Student: A phenylalanine on one of the target's helices touches four binder side chains at once. What surrounds it? The target is a bacterial antibiotic biosynthesis monooxygenase: MSKTALYVRLEAKPEKAKEVEEFLKNALPLVLAESETITWYALKFTDTAFGIFDSFSSEDGRNSHLKGKVADALFAVADDLLAEQPVIIPVDLLASKIGAESEVAGAQSVNTKKYGLRFIDGL

The starting binder is a nanobody: QLQLVESGGGLVQAGGSMRLSCAASGSVSSNYMGWHRQAPGKQRELVAAIIVRYTFYDDSVKGRFTISRDNTKNTVYLQMNSLKVEDTAVYYCARYDYDPDGVTEYWGQGTQVTVSS

Modelled complex:
């Protein structure tokens, strides 16, 4: 069970808020290859306030993630999309629960993969 | 169902250039298009991606590789310059589609790039 995490606060420029939302959704492939990143959540708090919460198997995994492709991408677009620089907060997980995932029927072929990562629209 | 077909691979000497093409049976204007590669005995790794309207590159290829897309031809390209033996791999085109109930990955079948010294 992971006990090291990060919370990243992202405040979008009002006129770029939809683009920030789309960017965060589509940044998922950048993290999928990170074996030490155990969970990764892109968060929307308000129309302009977003965040990322992720957890890691180790402090080394957290440090590698901070130098990884998602971090590089966020800093590369920050001046264009965000009203302020990202705020990165190290987190110690005190408790967690991961519930059972529902099975989702989907097409799967040699060159196509669909998996049941759940994204909850309009929390 | 969307299909992706890579072409343009082959044998090239170190220092050379090569352009890969990824032809799609549908639009390539999605919010994620990428090139990944897999060398023998290694994990598949991201090389370059277009996310929304921004391009991103692995550190090992920055300044040498350029990803681009032509929406009128439904094609994504990877221009590879100053090739190194370490760039030898099978290169795959990828698209990720984001749906309310999950993520769908679409992959091409790959094209071999071999860089000889």
């Amino acid at each position: 069970m992971s006990k090291t995490a990060l919370y990243v606060r992202l405040e979008a420029k009002p006129e770029k808020a939809k683009e920030v939302e789309e960017f965060l959704k589509n940044a998922l492939p950048l993290v999928l290859a990170e074996s030490e990143t155990i969970t990764w959540y892109a968060l929307k708090f308000t129309d302009t306030a977003f965040g990322i919460f992720d957890s890691f198997s180790s402090e080394d995994g957290r440090n590698s993630h901070l130098k990884g492709k998602v971090a590089d991408a966020l800093f590369a677009v920050a001046d264009d999309l965000l009203a302020e620089q990202p705020v990165i907060i190290p987190v110690d997980l005190l408790a967690s629960k991961i519930g059972a995932e529902s099975e989702v029927a989907g097409a799967q072929s040699v060159n196509t993969k669909k998996y049941g990562l759940r994204f909850i629209d309009g929390l | 169902q969307l299909q992706l077909v890579e072409s343009g691979g082959g044998l090239v000497q170190a220092g050379g250039s090569m352009r890969l093409s990824c032809a799609a049976s549908g639009s390539v204007s999605s919010n994620y298009m990428g090139w990944h590669r897999q060398a023998p005995g290694k994990q598949r790794e991201l090389v370059a991606a277009i996310i929304v309207r921004y391009t991103f590159y692995d550190d090992s290829v920055k300044g040498r590789f350029t990803i681009s897309r032509d929406n009128t031809k439904n094609t994504v390209y990877l221009q590879m310059n100053s090739l190194k033996v370490e760039d030898t791999a099978v290169y795959y085109c990828a698209r990720y589609d984001y749906d309310p109930d999950g993520v769908t990955e679409y992959w091409g079948q790959g094209t071999q790039v071999t860089v000889s010294s």

Tutor: That is target F23, in a helical patch with P29, L30 and V77, bordered by charged residues. Numbering runs sequentially along each chain, without an antibody scheme. Every structure and effect on binding here comes from computation, not experiment.

Student: Round one combines F56->Y and G102->I. Binder F56 rests on target F23 and A73, while G102 grazes target Y115. Does this variant bind more tightly than the start?

Tutor: No, predicted binding is far weaker, with no reliable pose. A hydroxyl may suit that greasy patch poorly, but either mutation could be responsible. The start remains our working design.

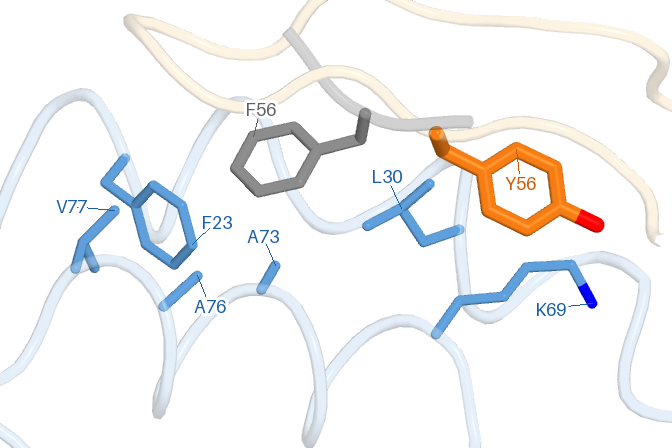
F56->Y near target F23 and A73, with the old side chain gray, the new one orange and target residues blue. Only one of the repeated predictions is pictured each time, with dashes for its possible hydrogen bonds; some don't hold up in repeat predictions, and the text doesn't count them.

Student: Does F56->V alone, replacing that same ring, damage binding?

Tutor: It does in the model. The binder shifts, valine meets target L30 and K69 instead, and binder N31 loses its hydrogen bond to target E22, though Y32 gains one to target N26. Valine probably lacks the reach to cover F23, so F56 stays.

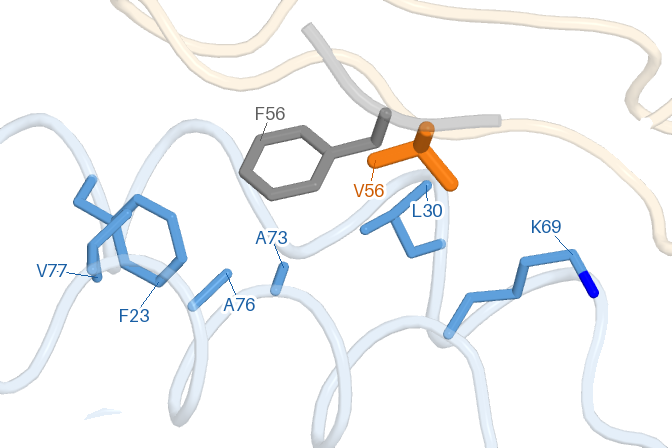
F56->V among target F23, L30, K69 and A73.

Student: In the binder's CDR3 loop, Y98 lies against target K25 and F119. Does Y98->V bring stronger binding?

Tutor: Yes, stronger binding is predicted. The pose adjusts, and valine settles on target L28 and P29. A compact, branched hydrocarbon seems to fit this nonpolar spot better than a long ring. V98 joins the working design.

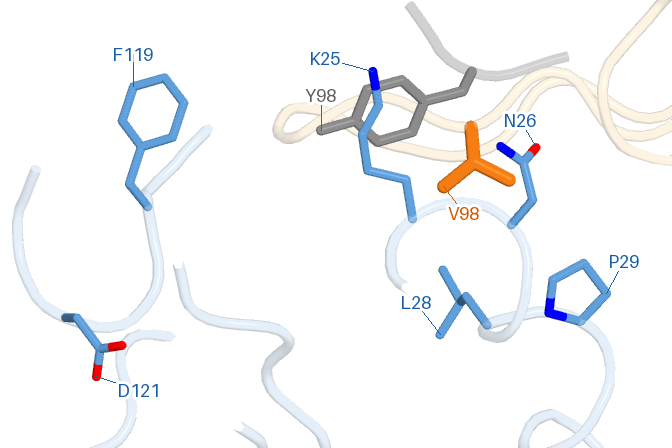
Y98->V beside target K25, L28, P29 and F119.

Student: Binder M33 has no steady contact with the target. Does the M33->S variant bind more tightly?

Tutor: No, computed binding is essentially unchanged. Serine makes no lasting contact either, which presumably explains it. We keep M33.

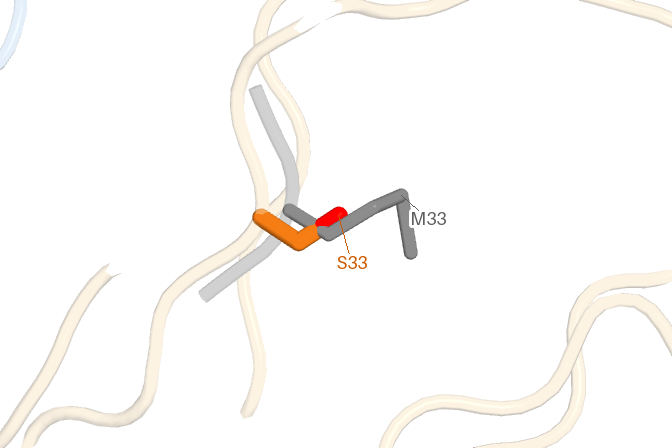
M33->S, with no target residue close enough to draw.

Student: Binder V52 touches target E22 and F23, and Y96 touches target P29 and L32. Assess whether V52->A with Y96->T damages binding.

Tutor: It does; predicted binding suffers. Alanine loses steady contact, threonine keeps only P29, and the shifted binder loses the N31 hydrogen bond. Shrinking both side chains likely leaves target surface uncovered, though their shares can't be separated.

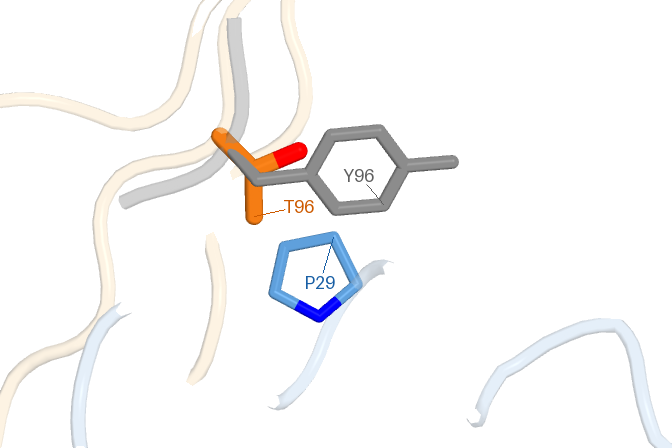
Y96->T beside target P29, with the old binder laid onto the new pose.

Student: Binder Y54 contacts target F23, V77 and L81 and hydrogen-bonds to D80, while V98 sits on target L28 and P29. Does Y54->N with V98->E strengthen binding?

Tutor: No, modelled binding weakens sharply, and no dependable pose emerges. Both mutations put polar groups where nonpolar surfaces met, which may cost more in lost hydration than it repays.

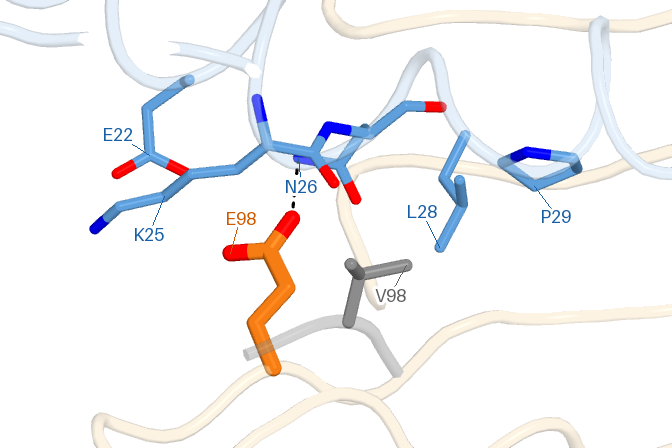
V98->E near target E22, K25, L28 and P29.

Student: Binder V103 now touches target L28. Does V103->F make a tighter binder?

Tutor: No, predicted binding is about the same. Phenylalanine reaches target L28, L32 and Y115, and the loop gains backbone hydrogen bonds to target K113, Y115 and L117. The contacts don't explain why this brings no gain. V103 stays.

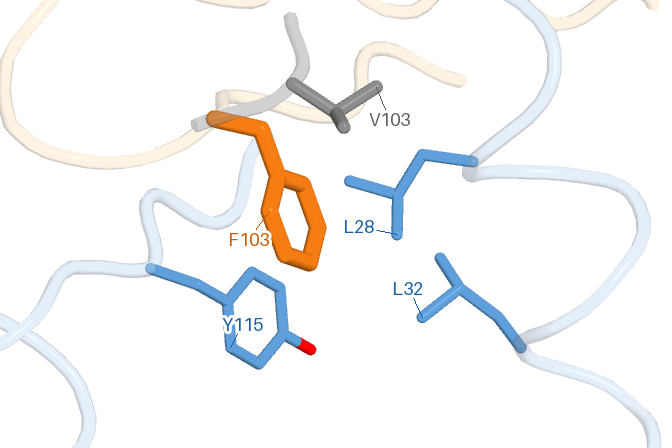
V103->F beside target L28, L32 and Y115.

Student: Binder Y32, in CDR1, lies on target P29. Does Y32->R harm binding?

Tutor: It does, severely, in the prediction, leaving no trustworthy pose. Aromatic rings stack well against proline, and a flexible, charged arginine probably can't replace that flat face.

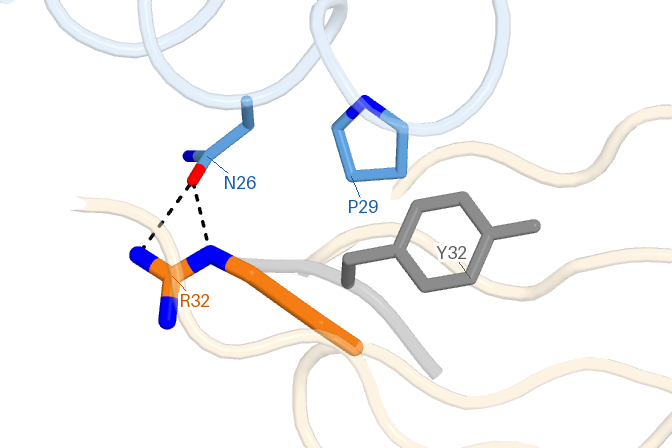
Y32->R near target N26 and P29.

Student: Binder I51, in CDR2, nestles among target F23, N26 and L30. Does I51->V bring stronger binding?

Tutor: No, computed binding weakens. Valine touches the same three residues, but with one carbon fewer it likely fills the space less snugly. Binder D59 also comes near the like charge of target D72.

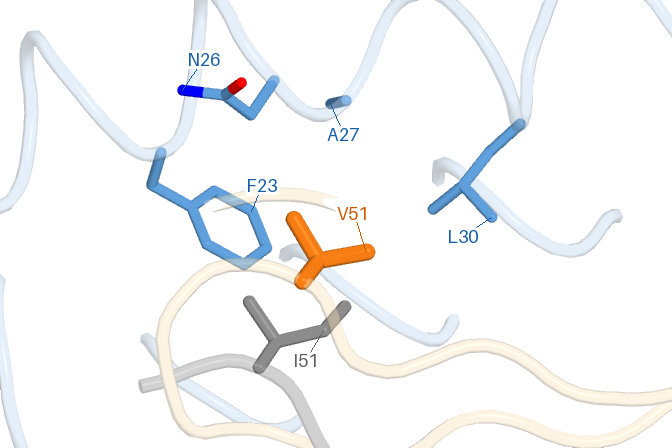
I51->V among target F23, N26, A27 and L30.

Student: The next round pairs I51->L, in that same niche, with V98->H, over target L28 and P29. Is binding tighter?

Tutor: No, it is predicted to be far weaker, and the binder's placement is uncertain. Leucine branches differently from isoleucine, and histidine is more polar than valine; either could spoil the fit.

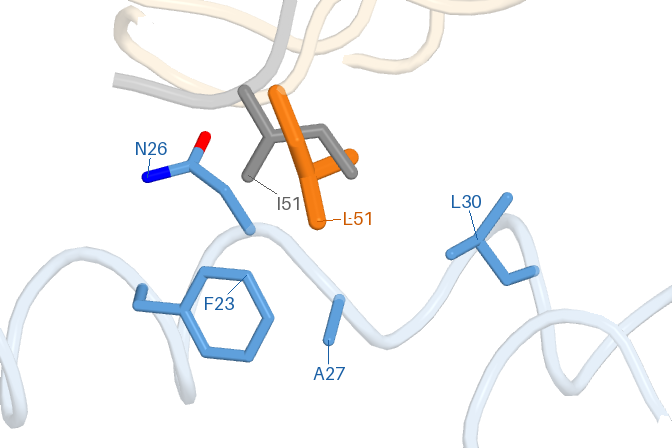
I51->L near target F23, N26 and L30.

Student: Binder Y54 still touches target F23, V77, D80 and L81, and V98 still meets target L28 and P29. Assess whether Y54->H with V98->I damages binding.

Tutor: It doesn't; predicted binding improves. Histidine gives up F23 but keeps V77, L81 and the hydrogen bond to D80. Isoleucine holds L28 and P29 and adds target K25 and N26. That wider coverage plausibly helps, although this round isolates neither mutation. Both enter the working design.

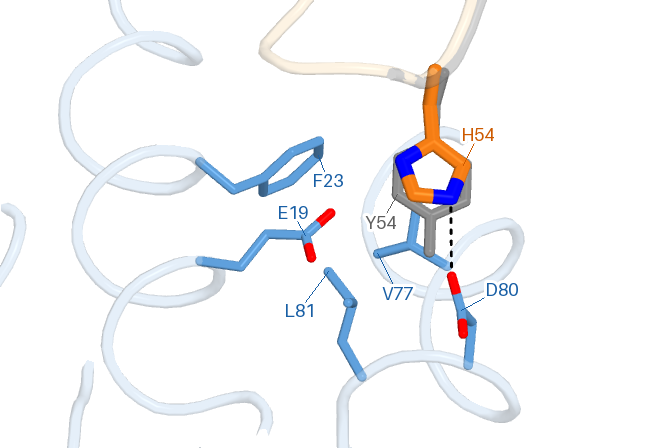
Y54->H beside target F23, V77, D80 and L81.

Student: So binder I98 covers those four residues, while P100 has no steady target contact. Does I98->L with P100->G strengthen binding?

Tutor: No, modelled binding falls steeply. Leucine retains only target N26, and glycine makes no stable contact. Moving the branch point may undo the packing, and replacing rigid proline may loosen the loop.

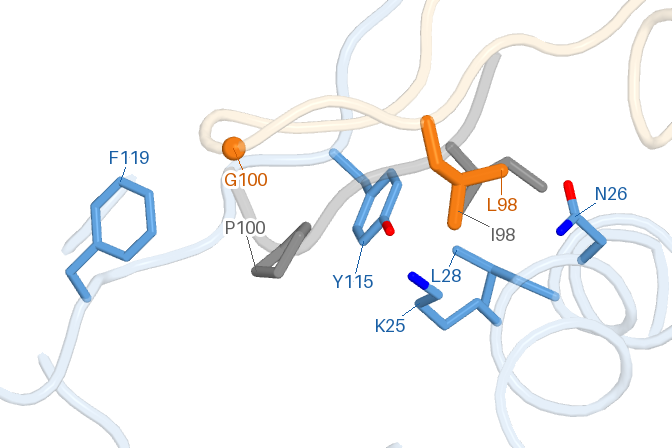
I98->L and P100->G near target K25, N26 and L28, with the old binder laid onto the new pose.

Student: Binder Y32 rests on target P29, and H54 meets target V77, L81 and D80. Does a variant with Y32->K and H54->D bind more tightly?

Tutor: No, far weaker binding is expected, with no convincing pose. Lysine removes the ring from the proline, and aspartate would put negative charge beside D80. Both are plausible causes.

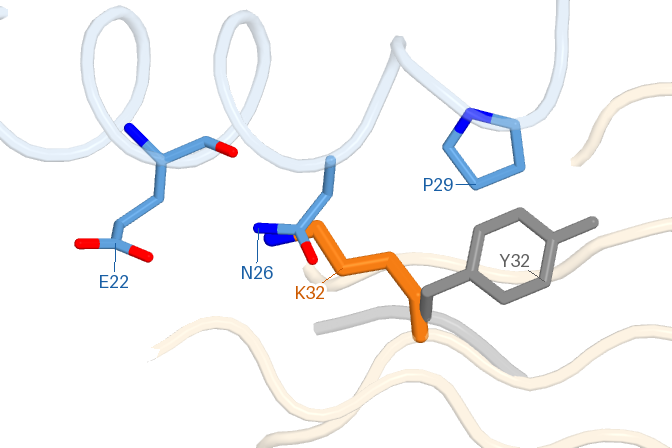
Y32->K near target E22, N26 and P29, with the variant laid onto the earlier design's pose.

Student: Take binder I98 by itself, against target K25, N26, L28 and P29. Does I98->F damage binding?

Tutor: It does; computed binding suffers greatly. Phenylalanine touches the same four residues, but the pose shifts, suggesting the binder must move to accommodate a ring. That agrees with valine outranking tyrosine here.

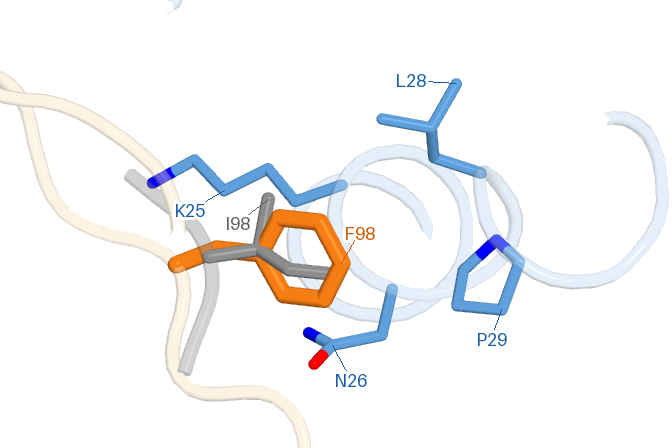
I98->F against target K25, N26, L28 and P29, with the old binder laid onto the new pose.

Student: Binder V52 now contacts target E19, E22 and F23, and Y96 contacts target P29 and L32. Does V52->Q with Y96->F bring stronger binding?

Tutor: No, predicted binding is much weaker. Glutamine hydrogen-bonds to the F23 backbone but loses E19, and phenylalanine loses L32. Binder R53 also stops packing against E19. The lost packing apparently outweighs both that bond and a new salt bridge from binder K62 to target D72.

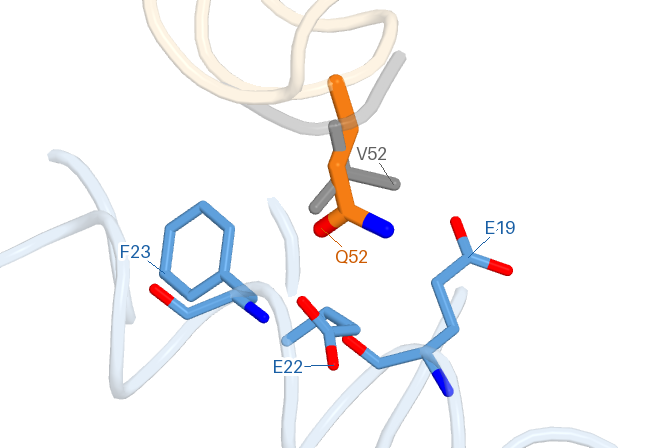
V52->Q beside target E19, E22 and F23.

Student: Binder R53 forms salt bridges with target E19 and D80, but sits near the positive target K16. Does the R53->V variant bind more tightly?

Tutor: No, it binds far more weakly in the model. Valine only brushes E19, both bridges vanish, and the pose moves. Pairing with two acids seems worth much more than any repulsion from K16 costs.

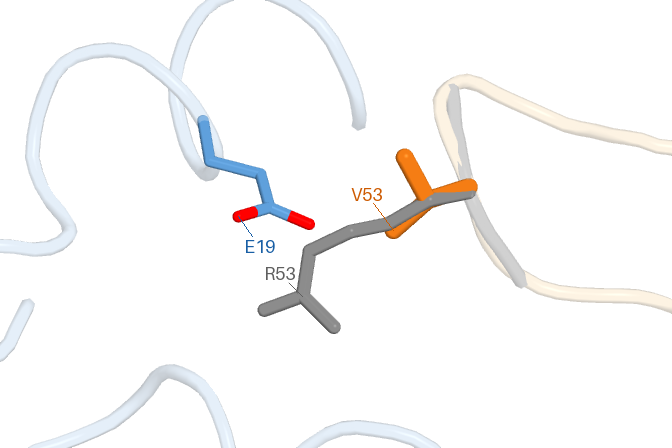
R53->V near target E19, with the old binder laid onto the new pose.

Student: Binder D58 has a salt bridge with target K69, while D99 has no steady partner. Assess whether D58->S with D99->E harms binding.

Tutor: It does; predicted binding declines. Serine hardly reaches K69, while glutamate forms a bridge with target K25. The new charge pair apparently doesn't repay the old one, which also packed closely.

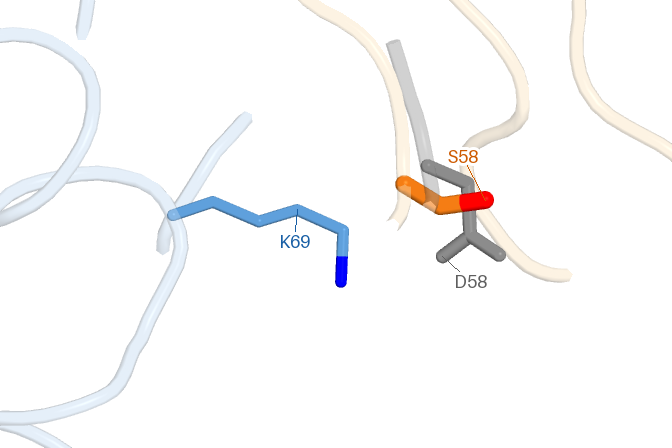
D58->S beside target K69.

Student: Binder I51 touches target F23, N26 and L30, and H54 touches target V77, D80 and L81. Does I51->L with H54->Y strengthen binding?

Tutor: No, computed binding weakens greatly. Leucine adds target A27 and tyrosine regains F23, although binder V52 loses target E19. The contacts don't readily explain so large a drop. Leucine at 51 appears in two poor pairs, so its shape is suspect, but it is not isolated.

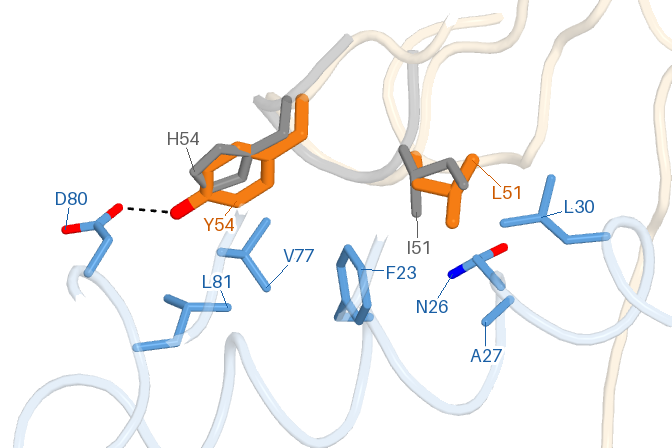
H54->Y and I51->L among target F23, A27, L30, V77 and D80.

Student: With binder Y32 on target P29 and P100 lacking a steady contact, does Y32->S plus P100->T bind more tightly?

Tutor: No, predicted binding is far weaker, without a reliable pose. Serine is probably too small to cover P29, though losing the loop's proline may contribute.

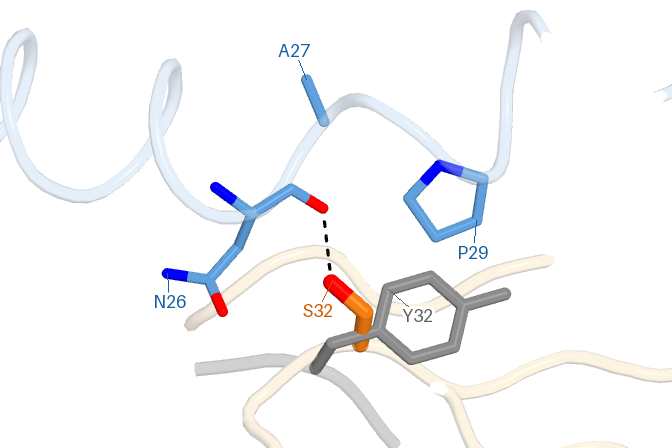
Y32->S near target N26, A27 and P29.

Student: Which design ranks best overall?

Tutor: The working design from round eleven, which differs from the start by Y54->H and Y98->I. It has a confidently modelled interface and far better predicted binding than the start: QLQLVESGGGLVQAGGSMRLSCAASGSVSSNYMGWHRQAPGKQRELVAAIIVRHTFYDDSVKGRFTISRDNTKNTVYLQMNSLKVEDTAVYYCARYDIDPDGVTEYWGQGTQVTVSS

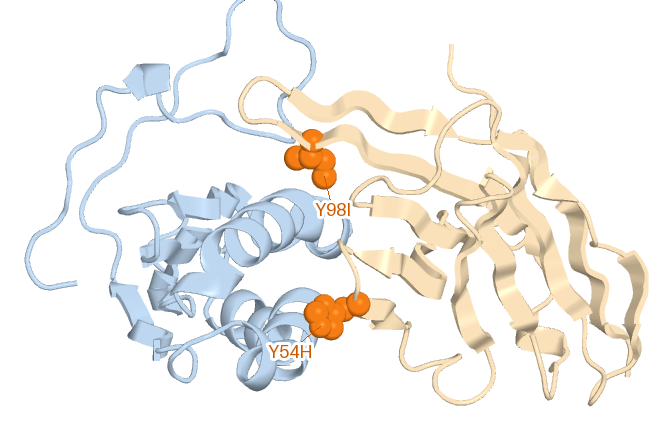
The final complex, with the target pale blue, the binder pale orange and the changed side chains, H54 and I98, as orange spheres.

Student: What does this target want from a binder?

Tutor: The predictions favor closely fitted nonpolar side chains around target F23 and P29. Near F23, that means isoleucine at binder 51, phenylalanine at 56 and probably valine at 52. Near P29, they favor tyrosine at 32, probably tyrosine at 96, and a compact side chain branched next to the backbone at 98, isoleucine in the best design.

At the rim, they favor complementary polar groups: binder R53 between target E19 and D80, binder D58 against target K69, and a ring at 54 that can hydrogen-bond to target D80. The evidence for 52, 54, 58 and 96 comes only from paired mutations.

They disfavor bulky rings at 98, trimming 51 or 56, and removing Y32 or R53. Acids at 54 or 98 and replacements for P100 also look risky, though less certainly. Extra contacts alone are a poor guide, since the predictions seem to reward side chains that fit while preserving their neighbors' packing and charge pairs.